# Tuning a minibinder against sporulation protein YqfC

The starting design is an 87-residue helical minibinder that lays its first and third helices across strands and neighbouring loops of YqfC, a sporulation protein from Eubacteriales.

Target sequence, possibly a single domain: MEIPEDTFPGCAYLQLFGNRQMKLENYSRIIDYDEKKLLLQCKTCQIELFGHDLLIREYSGTRLTVAGCIEQITFL

Starting binder: NNSGDSPAARRKLRQLVNRYQKIVVELIIEFEEENEGKEDTEAEYERMVEEAREERDEFKREAKKHFKDEELVDESFDDIFNIFFGN

The two are predicted to dock like this:
């Protein structure tokens, strides 16, 4: 049985829609952004997106949506 | 109305939209760094929003030099502004 999401307090929650969109919840802040790179601070790690045509479509509280062509996701 | 705008004009509009969003995100990063742990930051927030609005209007003017569909230009930059400041 998988542990429900609510038993991992403070974890970032990522939804990928192919390689064209990522929705993120529970991130802390944006460290850096341009059309080729998005760097995010989370509680226990950083998340780095690399690609092209990256454009933020939603930014509210601790929720973020980025669209474009995602080529690499790295946890740092 | 895309029928009057060339591929080069469309590329230029996309470049300007990307540059504007980078500026907005940089303003937000700077605001968060300068105001971490502070109280009563409403005036600083409002100054950031006004700067983003001024930049938006400058980008609209520049884009209209290259792109004929002025309604699409206005929407493109207003949409970016509203993503970050529309609530």

On binder helix 1, Q21 hydrogen-bonds to the target's Y33 and I56 backbone, while V25 and I29 rest against target I30. On helix 3, I83 and F84 cover the target strand from I56 to Y59.

All structures and outcomes here come from computer prediction rather than laboratory measurement. Each step mutates the working design, the best binder so far, and replaces it only if predicted binding improves.

## 1. What does V25I do?

V25I leaves predicted binding about the same. Isoleucine touches target I30 and Y33 just as valine does, so its extra carbon finds no new partner. Valine stays.

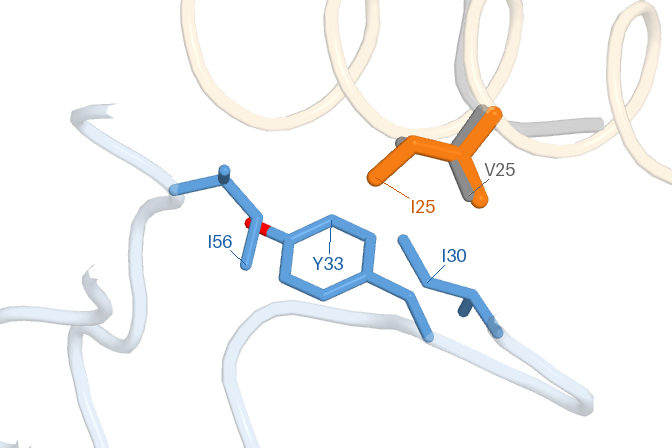
V25I beside target I30, Y33 and I56, with the old side chain gray, the new one orange and target residues blue. In every panel, a dashed line is a polar contact in that particular model; the discussion ignores those that don't recur across predictions.

## 2. How does E30K + E33D fare?

The pair is predicted to strengthen binding and enters the working design. Neither original glutamate holds a steady contact, and neither does the new K30. Binder D33, however, forms a salt bridge with target R29, as binder E32 now does too. Pairing acids with this arginine plausibly helps, though the two mutations share the credit.

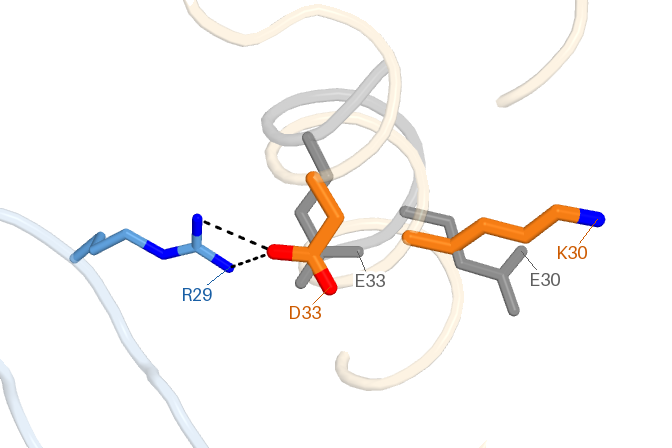
E30K + E33D near target R29.

## 3. What follows from K22Y?

K22Y is predicted to weaken binding. Lysine lies against target D34, and tyrosine extends that contact to Y33, E35 and L55. Meanwhile binder Q21 stops packing against target Y33 and L55, suggesting that the ring crowds its neighbour.

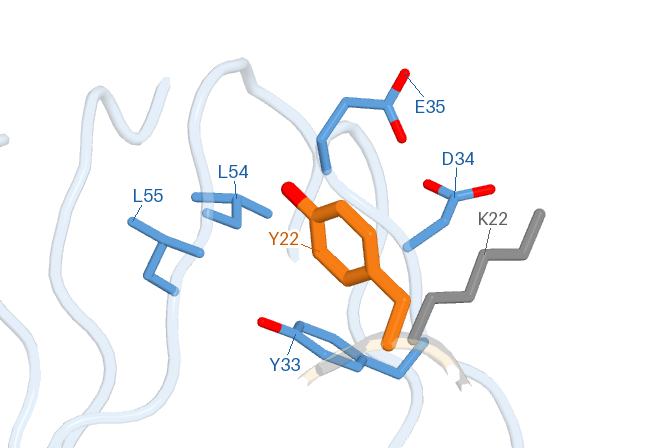
K22Y among target Y33, D34, E35 and L55.

## 4. What is the effect of D33P?

The prediction is weaker binding. Binder D33 and E32 both lose their salt bridges to target R29. Proline has no charge and no backbone NH, so it may also distort this part of the helix.

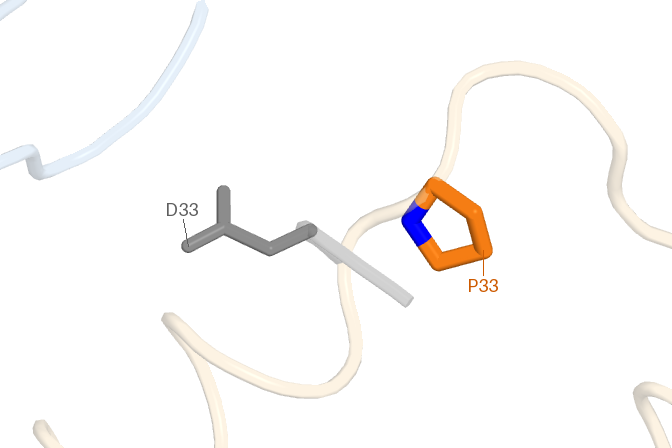
D33P with the old binder overlaid on the new pose and no target residue near enough to draw.

## 5. How does N18R compare?

Predicted binding hardly moves with N18R. Asparagine by now only grazes target L55, whereas arginine lies against E35 and D53 and forms a salt bridge with the latter. Matching that charge brings no clear gain, so asparagine stays.

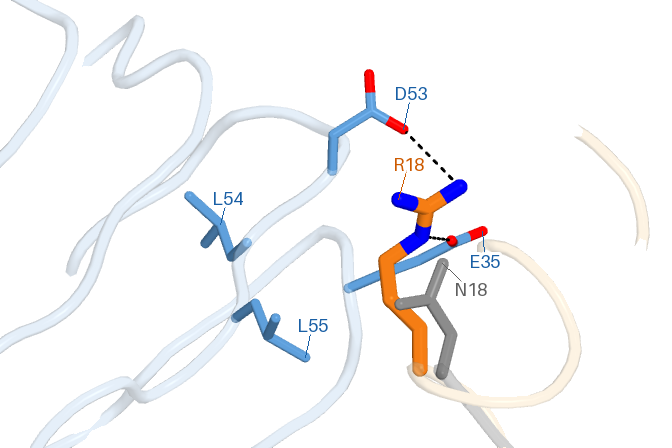
N18R near target E35, D53 and L55.

## 6. What does I83Y + F84I do?

Together they are predicted to weaken binding sharply. The original residues cover target I56 through Y59. Their replacements make backbone hydrogen bonds to E58 and Y59, but pack only against R57, through the tyrosine. Lost hydrophobic cover probably matters, though neither mutation can be blamed alone.

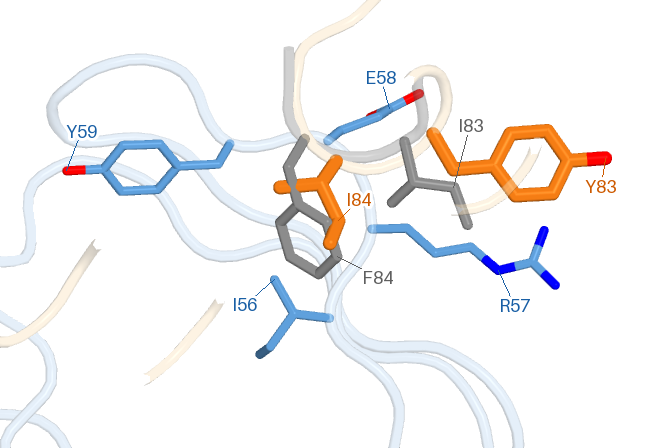
I83Y + F84I along target I56 to Y59, with the old binder overlaid on the new pose.

## 7. What follows from E32Q?

E32Q makes little difference to predicted binding. Glutamine still rests against target R29 but cannot form the salt bridge. That bridge seems dispensable, perhaps because binder D33 also pairs with the arginine. Glutamate stays.

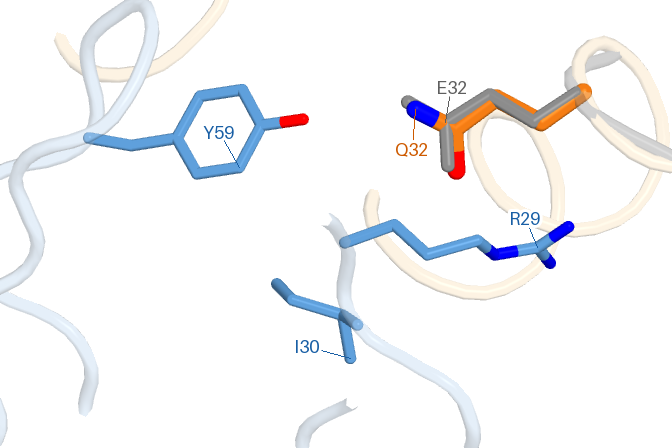
E32Q near target R29, I30 and Y59.

## 8. How does N18H fare?

N18H is predicted to strengthen binding and is carried forward. Where asparagine only brushes target L55, histidine packs against L55, E35 and D53 and hydrogen-bonds to the L54 backbone. Arginine also reaches the two acids without a gain, so the snug contact with L55 may be what counts.

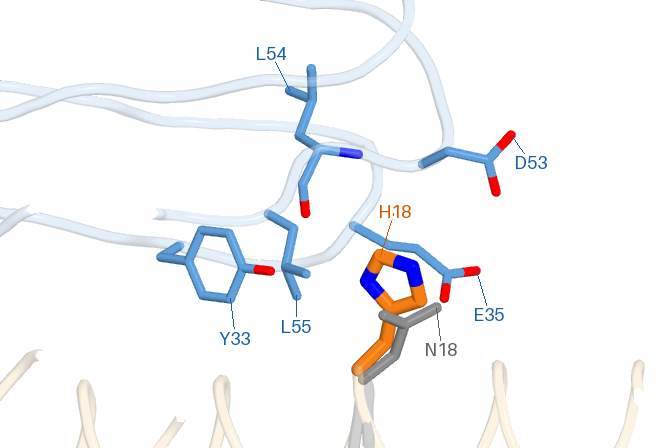
N18H among target E35, D53, L54 and L55.

## 9. What is the effect of Q21V + I29F?

Binding is predicted to weaken greatly. Valine touches only target Y33, giving up glutamine's hydrogen bonds and its packing on L55 and I56. Phenylalanine keeps target I31 but trades I30 for R29. Either loss could be responsible.

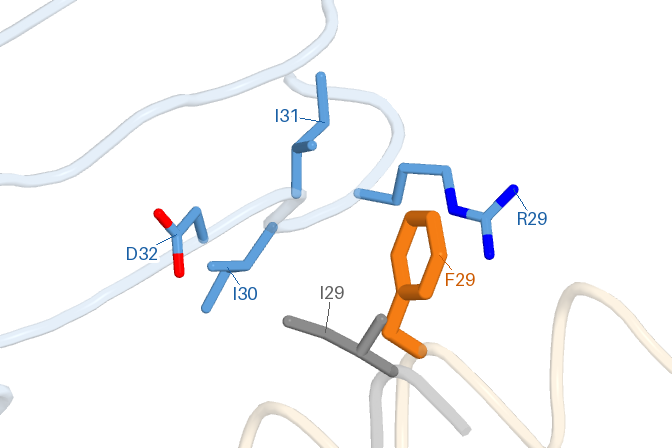
I29F, one mutation of the pair, beside target R29 to D32.

## 10. How does D33N + I83V compare?

Predicted binding holds roughly level, and the pair is set aside. Asparagine replaces the salt bridge to target R29 with a hydrogen bond. Valine loses target Y59 but still covers I56, R57 and E58. These conservative changes appear to preserve enough of each contact.

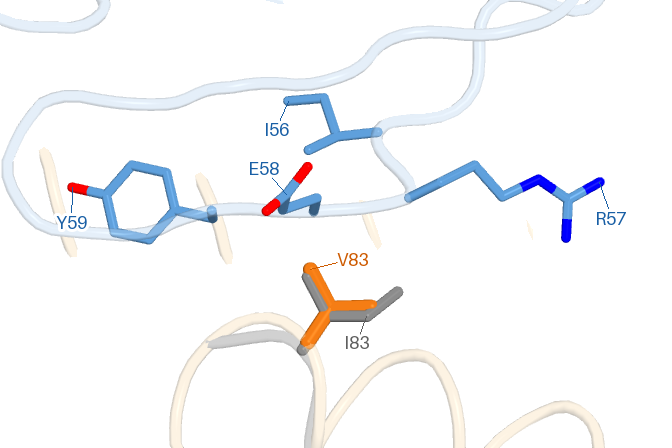
I83V, one mutation of the pair, along target I56 to Y59.

## 11. What does I29P do?

I29P is predicted to weaken binding severely, and the binder can no longer be placed with confidence. Isoleucine packs against target I30 and I31, with a backbone hydrogen bond to R29. Proline probably disrupts the helix that presents these contacts.

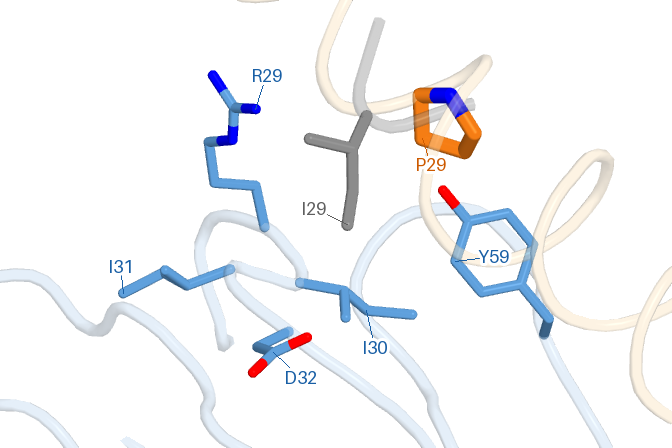
I29P overlaid on the earlier design's pose, near target R29, I30, I31 and Y59.

## 12. What follows from Q21K?

A steep drop in binding is predicted, with no reliable bound arrangement. Glutamine's neutral amide can both donate and accept hydrogen bonds, which suits target Y33 and the I56 backbone. Lysine only donates and would bring a charge among hydrophobic side chains, a likely mismatch.

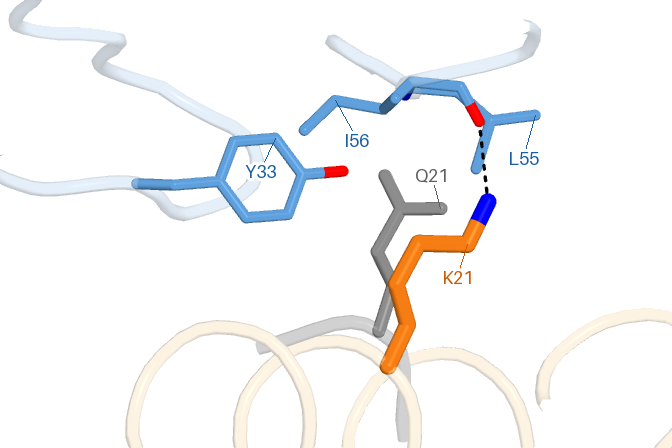
Q21K near target Y33, L55 and I56.

## 13. How does H18L fare?

H18L leaves predicted binding essentially unchanged. Leucine keeps the packing on target E35, D53 and L55 without the hydrogen bond to L54, which suggests that fit matters more here than that bond. Histidine stays.

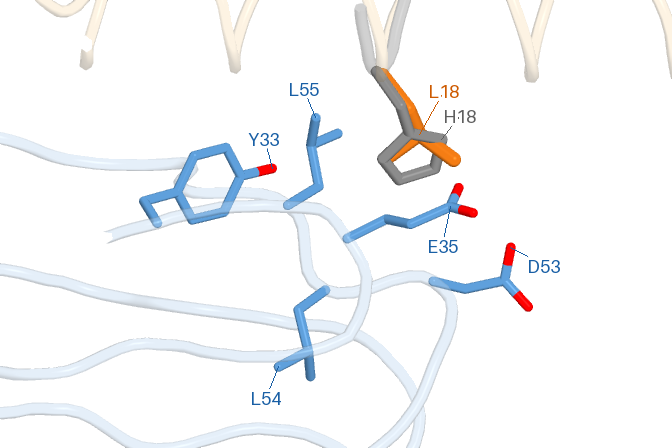
H18L among target E35, D53, L54 and L55.

## 14. What is the effect of F84V?

This mutation is predicted to weaken binding. Phenylalanine spans target I56 and Y59, while valine reaches only Y59. Isoleucine in step 6 also misses I56, so a large ring seems useful for bridging the two.

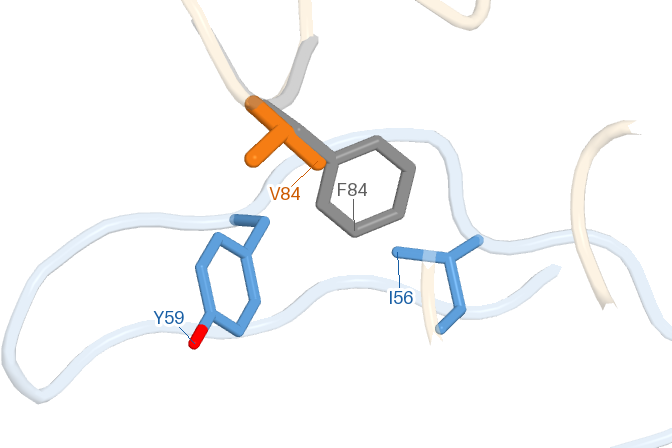
F84V beside target I56 and Y59.

## 15. How does V25M compare?

Weaker binding is predicted for V25M. Methionine keeps target I30 and Y33 and adds I56, so its contacts do not explain the decline. Since isoleucine is tolerated, the site may prefer a compact, branched side chain.

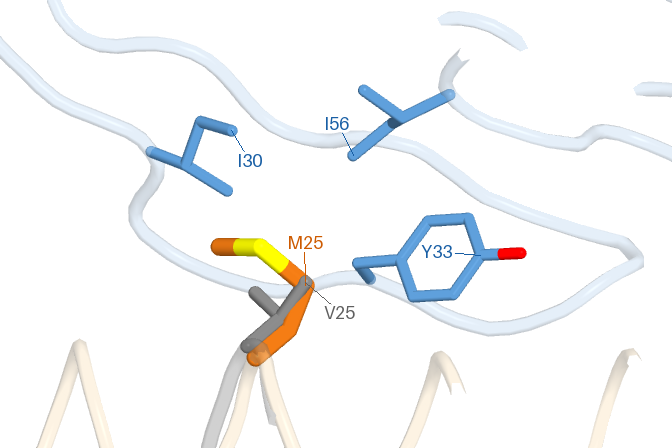
V25M beside target I30, Y33 and I56.

## 16. What does I83L do?

The predicted effect is negligible. Leucine covers target I56 through Y59 just as isoleucine does, so the exact branching seems unimportant. Isoleucine stays.

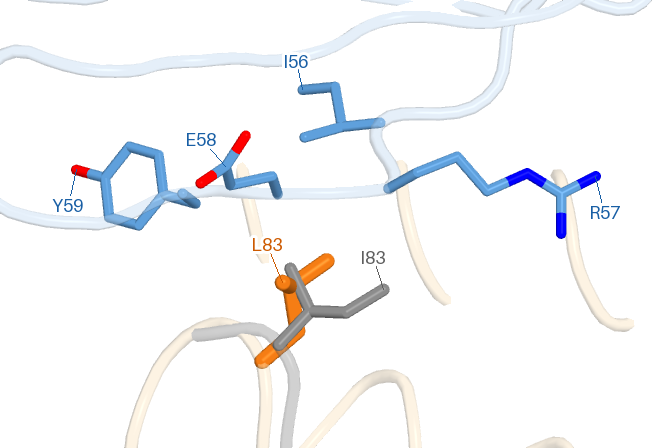
I83L along target I56 to Y59.

## 17. What follows from R14H?

Binding is predicted to stay much the same. Arginine's salt bridge to target D53 gives way to a glancing contact, implying that this peripheral charge pair adds little. Arginine stays.

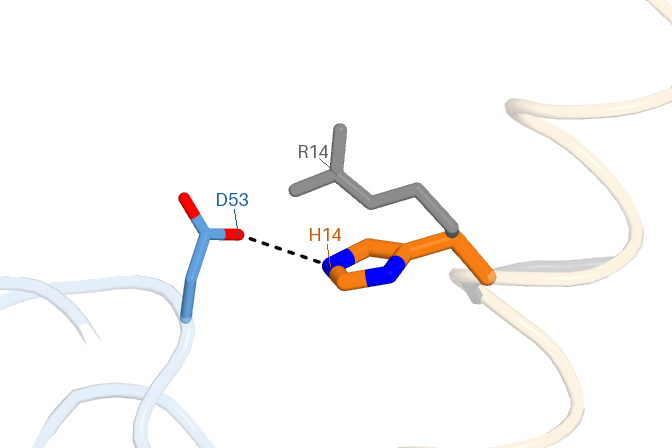
R14H near target D53.

## 18. How does K22Y fare alongside H18?

Here K22Y is predicted to weaken binding substantially. Tyrosine again spreads onto target E35 and L55, beyond lysine's contacts with Y33 and D34. Binder H18 loses its contact with target E35 and its hydrogen bond to L54. As in step 3, the ring appears to gain ground at a neighbour's expense.

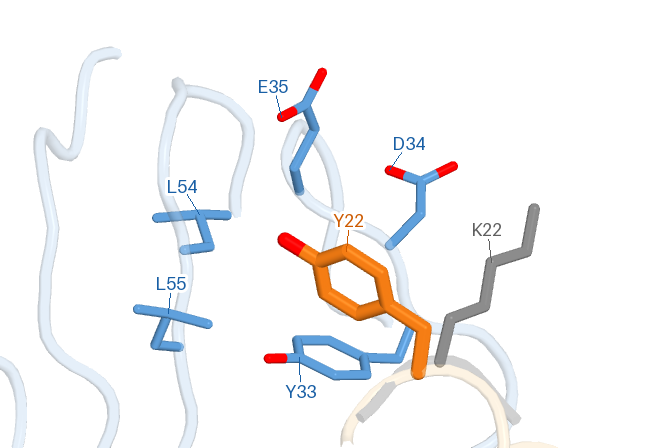
K22Y among target Y33, D34, E35 and L55.

## 19. What is the effect of E32D + I83R?

The combination is predicted to weaken binding. The shorter aspartate only skims target R29. Arginine hydrogen-bonds to the backbone of target I56 and R57 but stops packing against I56, E58 and Y59. Because E32Q tolerates losing the salt bridge, position 83 is the likelier cause, though this step cannot separate the two.

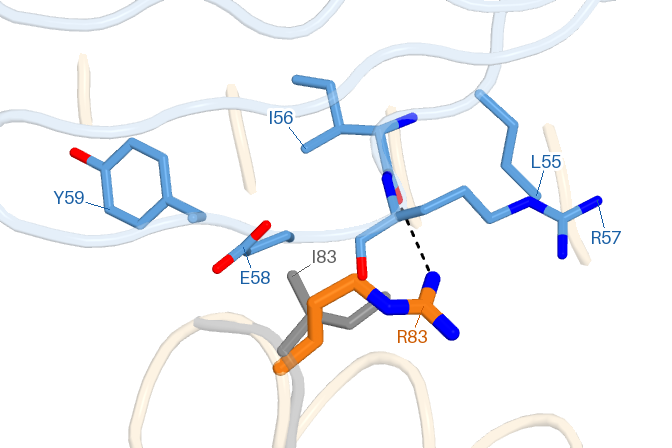
I83R, one mutation of the pair, beside target L55 to Y59.

## The resulting design

The best design overall carries N18H + E30K + E33D. It is predicted to bind more strongly than the start, with a confidently modelled interface.

Final binder: NNSGDSPAARRKLRQLVHRYQKIVVELIIKFEDENEGKEDTEAEYERMVEEAREERDEFKREAKKHFKDEELVDESFDDIFNIFFGN

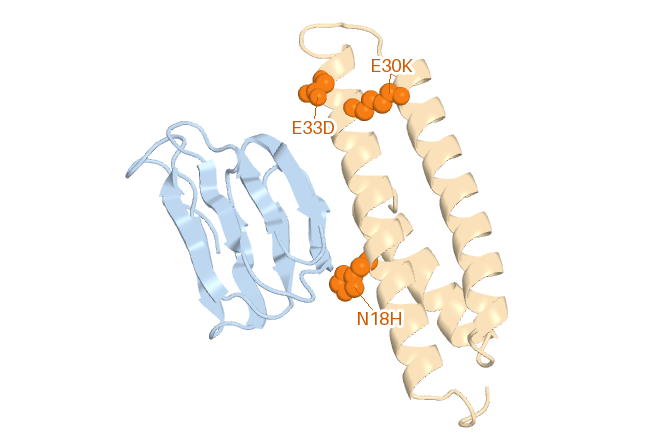
The final complex, with the target pale blue, the binder pale orange and side chains that differ from the start as orange spheres.

## What this target wants

The predictions favor close packing over the target's I30, Y33, L55, I56 and Y59, with a well-placed polar group among them. On binder helix 1, that means glutamine at 21 for its hydrogen bonds, valine or isoleucine at 25, and an intact helix presenting isoleucine at 29. Position 18 does best with histidine or leucine, both of which pack against target L55. On helix 3, they favor a medium aliphatic side chain at 83 and phenylalanine at 84.

The edges are more forgiving. Aspartate at binder position 33 pairs with target R29, but the individual salt bridges from positions 14, 32 and 33 each look replaceable.

The predictions argue against proline at binder positions 29 or 33, lysine at 21, tyrosine at 22, methionine at 25 and valine at 84. Tyrosine or arginine at 83, and Q21V + I29F, also look unfavorable, though those mutations appear only in pairs. Touching more of the target is not enough to improve predicted binding, especially when it displaces a well-fitted neighbour.